The target is an ASCH domain-containing protein from Fusarium: MAPSSNSAPARSSTDVLLAIKQQHLANIISREKNHEYRKYRLKDGVSRLWLYETGDGGGSSSITHIAIIPPNTRHEPGSVPTEPPGIGNEDFNAGRKESKYGYPILELYELMNPVTLDEMKTRWGMGGAPMGRQYVRSDLWEDRWGEREEERAEKVNKVF

The starting design is a 64-residue minibinder: MLTNEEKKRIDRILIEESKRLMEEVDMAEDGNSPEGQELFDDLYDIYYAAKNELDRILAEEAAQ

Co-folded model of the target and the binder:
């Protein structure tokens, strides 16, 4: 029986795709939000969040940014530092958010060519907007991020 | 030979149940395992297969 590699593309083990609302993404861009909070624990080694801006409130329905997080920091309530302050940090530490894990955002990159929902469907084999945590296909990773730093300079702009 | 009404009814059930189960996998301790990720991907595929069919039928009906 031939391998079925045609139907199961390889995925990155370090990069996950997450949906985020336009306002929350804007807050990351302005650095008012300095942590991303989720109910699920990201596996150690995951260090890049590909941020799909949802269409709610006039968002782009596109992957627009990649955030860098520490590969092994997974804050639980009470452990996010009080300085610098950030949107949601106090509520998370007090247990007022439903999220169980917090991820410091170290750097943010903007894609020069955002990946629209249509492109996600037609090129990258997705049925629609991302849900939960989904590992980024290796071919998309190479197309929009790339192995070498010189290659990345042509694909993304460092926001901070 | 399911009718469009029967397809829509079933699609709505699949959408709701696959969404609920995806949330359950996300919250499970072993949801980070390769098996958990594979299960999530299966549920994601069910969700969108059902949602895309439902949306197609509704768009066809609205165009009438």

The site is made of target loops: Arg11, Lys39 to Lys43, and Met126 to Tyr135. The binder meets it with two helices and their connecting loop. All structures and outcomes here are computed, and none is measured in an experiment.

Problem: Indicate whether Y48V raises, lowers, or preserves predicted binding to the target.

Solution: It lowers it sharply. Tyr48, on binder helix 2, lies against the target's Gly127, Gly128, Ala129 and Met131 and hydrogen-bonds to the Ala129 backbone. The mutant cannot be placed reliably on the target. Valine is probably too short to cover this loop, and its side chain offers no hydrogen bond.

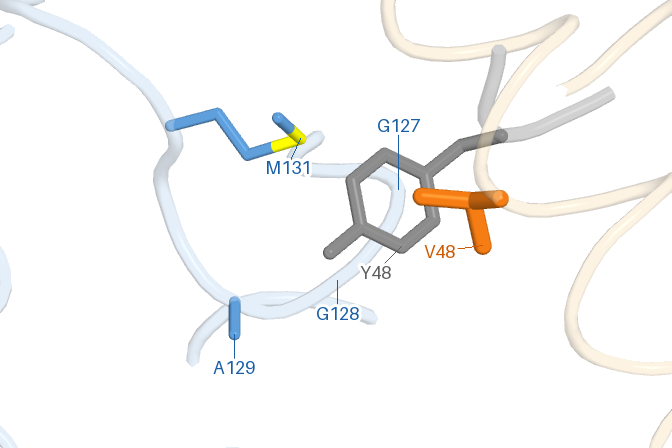
Y48V, with the old side chain gray, the new one orange, and target Gly127, Gly128, Ala129 and Met131 blue. These views use one predicted model apiece and draw its polar contacts as dashes; the text counts only contacts that most of the models share.

Problem: In what direction, if any, would Y48W move modelled binding?

Solution: Upward, making this mutant the running best. Tryptophan keeps tyrosine's contacts, including the bond to the target's Ala129 backbone, and binder Tyr44 gains its own bond to that backbone. A broader ring that still donates a hydrogen bond plausibly suits this glycine-rich stretch.

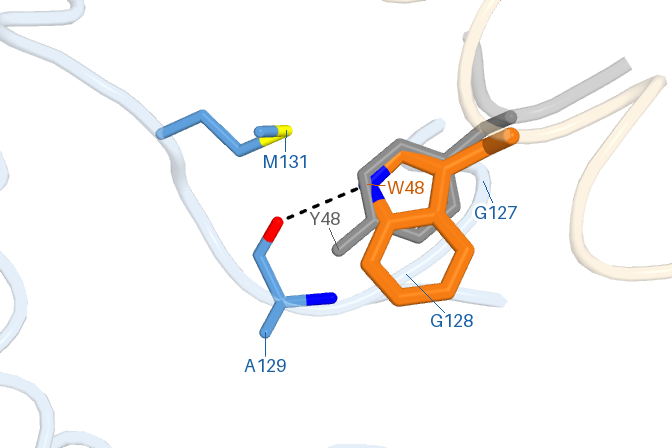
Y48W beside target Gly127, Gly128, Ala129 and Met131.

Problem: Is the E38L mutant predicted to bind worse than the running best?

Solution: No, it is about equivalent, and Glu38 stays. Neither glutamate nor leucine at this helix 2 position makes lasting contact with the target.

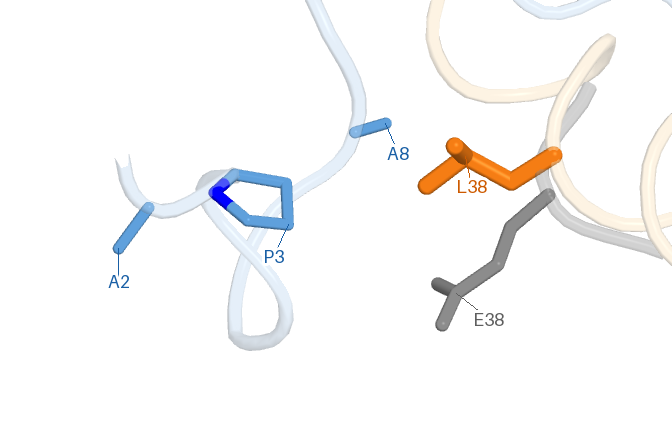
E38L with target Ala2, Pro3 and Ala8.

Problem: Does Y44K raise, lower, or preserve computed binding?

Solution: It lowers it greatly. Tyr44, on binder helix 2, hydrogen-bonds to the backbone of target Gly128 and Ala129 and rests against Met131 and Gln134. Lysine yields no trustworthy complex, perhaps because a flexible, charged chain cannot stand in for a rigid ring tipped with a hydroxyl.

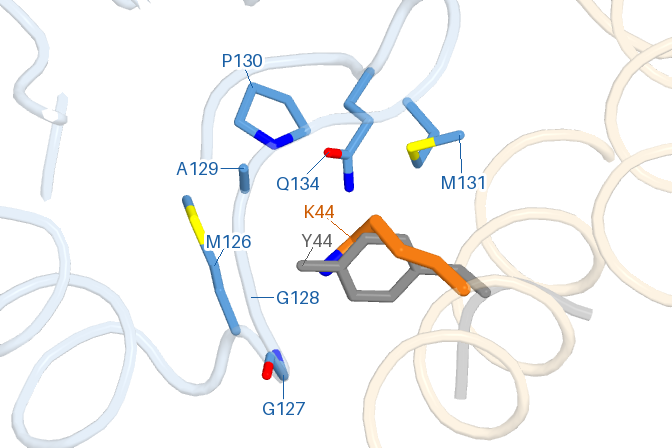
Y44K with target Met126 through Met131 and Gln134.

Problem: Which way, if at all, would Q37I move predicted binding?

Solution: Upward, and Ile37 joins Trp48 in the running best. Both glutamine and isoleucine at this helix 2 position touch target Tyr135. The partner is unchanged, so the gain may come from setting a compact, nonpolar side chain against its ring.

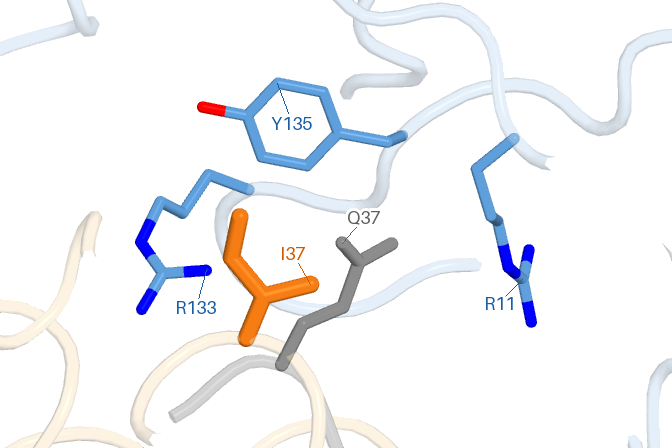
Q37I near target Arg11, Arg133 and Tyr135.

Problem: Is E38A expected to bind worse than the running best?

Solution: No, it is much the same, and the replacement is not kept. Binder position 38 has no stable target partner before or after, so its charge appears dispensable.

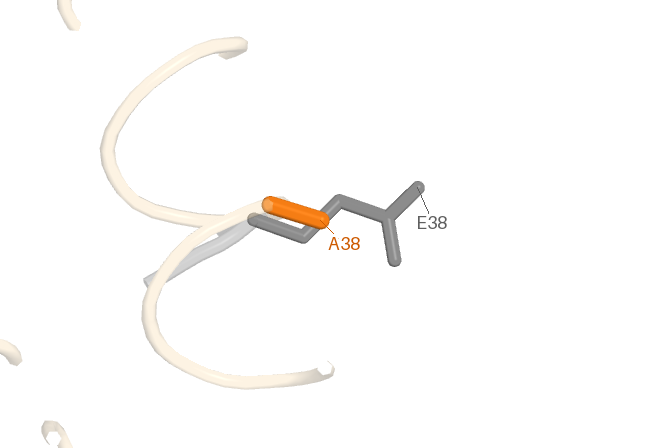
E38A, with no target residue close enough to draw.

Problem: Indicate whether V25E raises, lowers, or preserves modelled binding.

Solution: It lowers it severely. Val25, on binder helix 1, only grazes target Arg133, yet the mutant has no dependable placement. That faint contact does not explain the loss. Glutamate might disturb the binder's own packing.

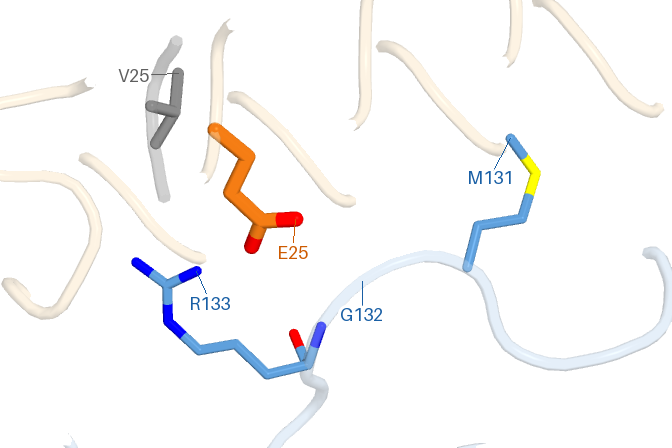
V25E near target Met131, Gly132 and Arg133.

Problem: In what direction, if any, would G36R move computed binding?

Solution: It essentially stays put, and Gly36 remains. Neither residue engages the target steadily from this spot on helix 2. A hydrogen bond that the running best makes between binder Asn32 and target Tyr135 disappears at no evident cost.

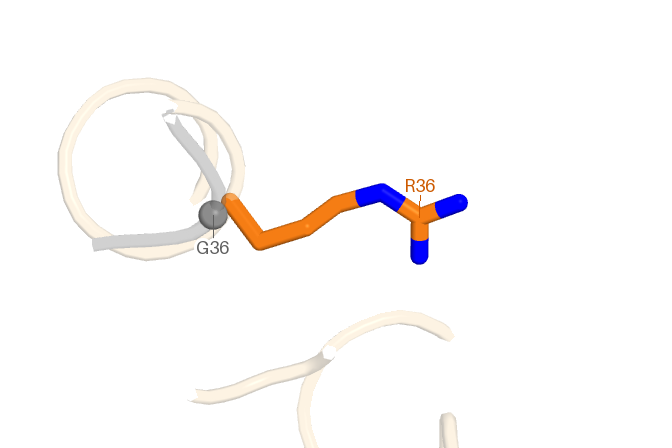
G36R, with no target residue within drawing range.

Problem: Is the N52Y mutant worse than the running best in predicted binding?

Solution: Yes, it is worse. Asn52, on binder helix 2, hydrogen-bonds to the backbone of target Gly127. Tyrosine retains that bond, leans on Gly127 and adds a hydrogen bond to target Lys121. These contacts leave the decline unexplained: extra interactions need not improve a design.

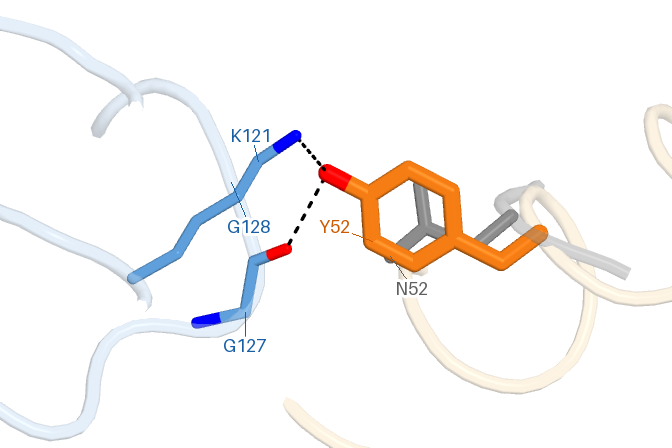
N52Y with target Lys121, Gly127 and Gly128.

Problem: Does F40H raise, lower, or preserve expected binding?

Solution: It raises it, and His40 is carried forward. Phe40, on binder helix 2, touches target Met131, Gly132 and Gln134. Histidine stays against the latter two and hydrogen-bonds to the Met131 backbone, while binder Asp26 gains packing and a backbone hydrogen bond with target Arg133. A smaller, polar ring may better match this exposed backbone.

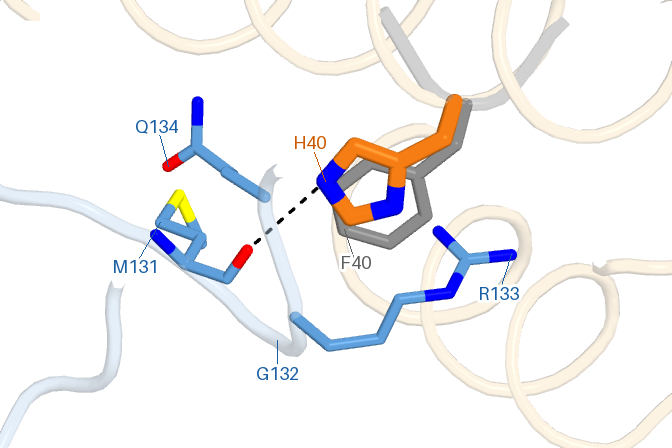
F40H beside target Met131 through Gln134.

Problem: In what direction, if any, would D26L move predicted binding?

Solution: Upward, so Leu26 enters the running best. Asp26, on binder helix 1, touches target Tyr40 and holds Arg133 through a salt bridge and a bond to its backbone. Leucine gives up those polar links and nestles against Tyr40, Gly132 and Arg133. Nonpolar packing, with no charge to strip of water, may be worth more here. The gain comes although binder Lys19 loses touch with target Met131, and binder Asn32 and His40 lose their bonds to target Tyr135 and Met131, respectively.

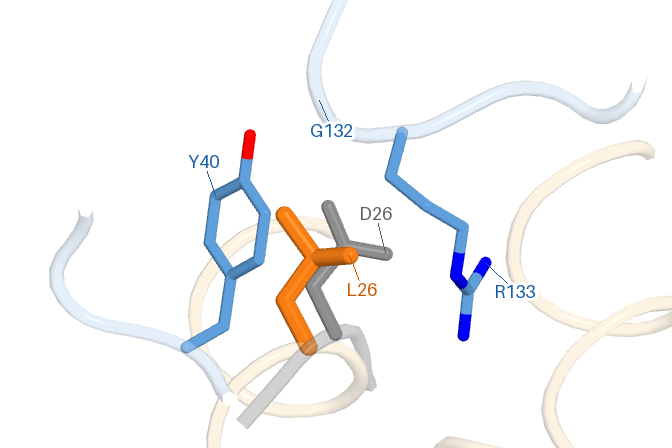
D26L among target Tyr40, Gly132 and Arg133.

Problem: Is I37F modelled to bind worse than the running best?

Solution: Yes, far worse. Binder Ile37 rests on target Tyr135, and phenylalanine reaches Arg133 as well. Since isoleucine improves on glutamine, the likely trouble is the ring's bulk or shape, rather than its nonpolar character.

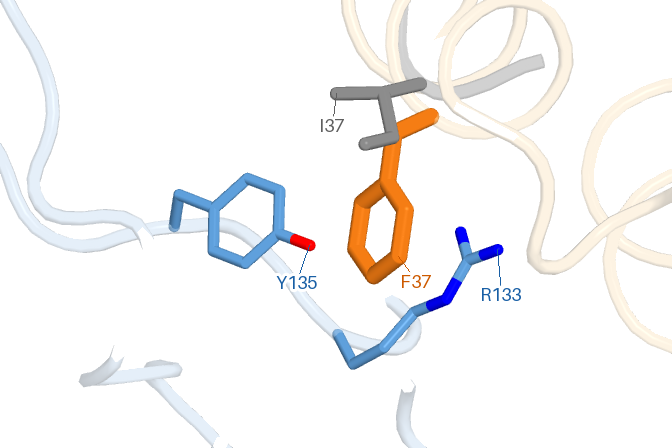
I37F beside target Arg133 and Tyr135.

Problem: Indicate whether G31W raises, lowers, or preserves computed binding.

Solution: It lowers it steeply. Gly31, in the binder's loop, hydrogen-bonds through its backbone to target Arg133. Tryptophan lies against that arginine but loses the bond. Glycine may permit a backbone shape that a bulky residue resists.

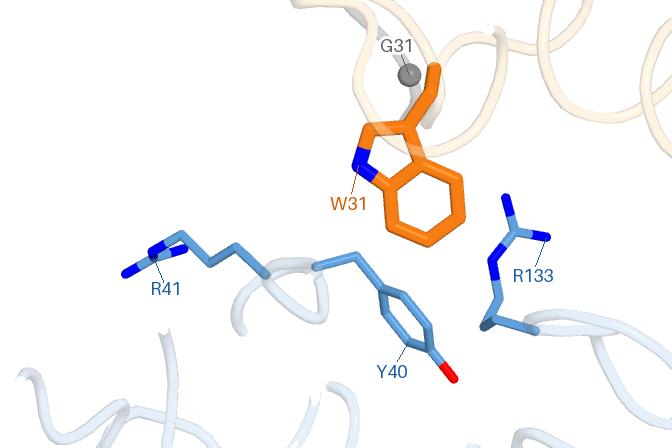
G31W near target Tyr40, Arg41 and Arg133.

Problem: Which way, if at all, would W48I move expected binding?

Solution: Downward. Isoleucine still meets target Gly127 and Gly128 but forfeits tryptophan's packing and hydrogen bond with Ala129. Binder Lys19 regains contact with target Met131 without making up the loss. Together with valine, this suggests that position 48 favors an aromatic hydrogen-bond donor.

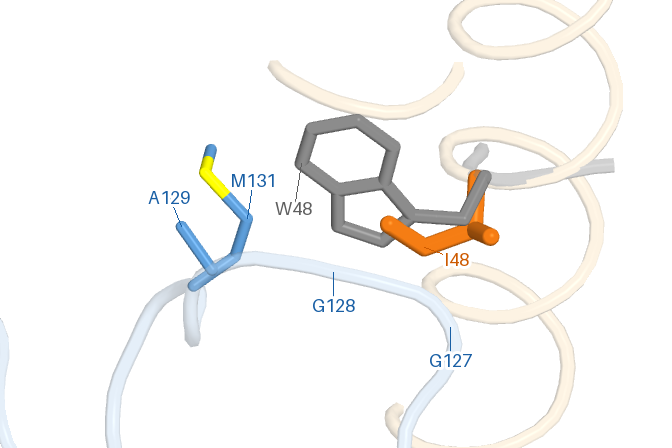
W48I with target Gly127, Gly128, Ala129 and Met131.

Problem: Is the L26Y mutant predicted to bind worse than the running best?

Solution: Yes, it is worse. Tyrosine keeps leucine's contacts with target Tyr40 and Gly132 but loses Arg133. Elsewhere, binder Asn32 recovers its bond to target Tyr135, and binder Tyr44 reaches target Met126. Leucine seems to fit beside Arg133 better than the larger ring does.

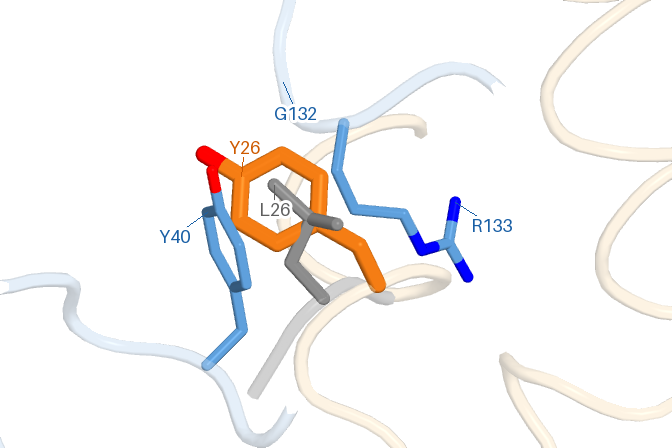
L26Y among target Tyr40, Gly132 and Arg133.

Problem: Does E38A, made now on the running best containing His40 and Leu26, raise, lower, or preserve modelled binding?

Solution: It roughly preserves it, and Glu38 again stays. Even with the altered interface, neither side chain finds a lasting target partner.

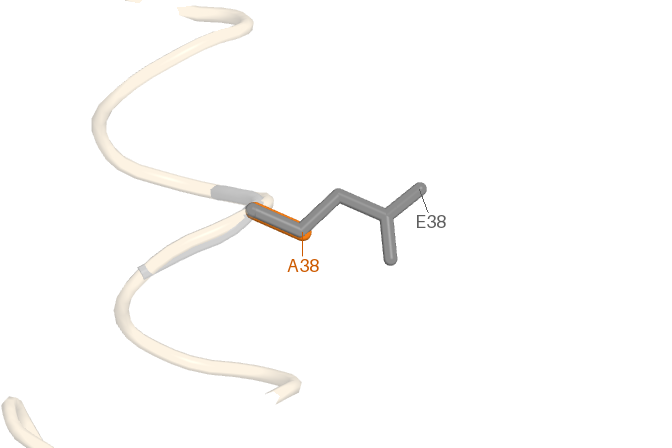
E38A, with no target residue near enough to show.

Problem: In what direction, if any, would N32P move predicted binding?

Solution: Far downward. Asn32, in the binder's loop, hydrogen-bonds to the target's Arg41 backbone and to Arg133, and touches Lys43. With proline the binder shifts, the new residue meets only target Gly132, and binder Gly31 loses its bond to Arg133. Proline lacks asparagine's side-chain amide and probably also distorts the loop.

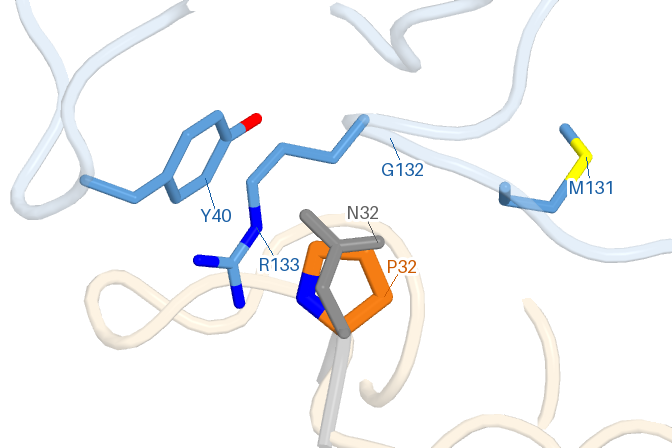
N32P, with the old binder laid onto the new pose, near target Tyr40, Met131, Gly132 and Arg133.

The best design overall carries D26L, Q37I, F40H and Y48W, has a confidently modelled interface, and is predicted to bind far better than the start: MLTNEEKKRIDRILIEESKRLMEEVLMAEDGNSPEGIELHDDLYDIYWAAKNELDRILAEEAAQ

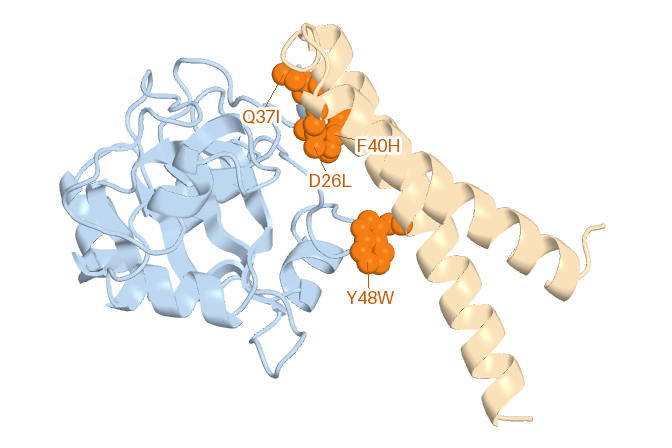
The final complex, with the target pale blue, the binder pale orange, and side chains that differ from the start as orange spheres.

The predictions favor a binder that covers the target's Gly127 to Met131 stretch with aromatic rings able to hydrogen-bond to its backbone, as Tyr44 and Trp48 do. They prefer histidine to phenylalanine at binder position 40 and asparagine to tyrosine at 52. Medium-sized nonpolar side chains do best of those tried at position 26, against target Tyr40 and Arg133, and at 37, against target Tyr135. In the binder's loop they favor Gly31 and Asn32, which both hold target Arg133. Binder Met22 and Tyr47 also touch target Met131, binder Met27 touches target Lys39, and binder Asp41 forms a salt bridge with target Arg11, though no mutant tests these.

The replacements tried at binder positions 36 and 38 matter little. The predictions disfavor branched aliphatic residues at 48, lysine at 44, glutamate at 25, proline at 32, and large rings at 26, 31, 37 or 52.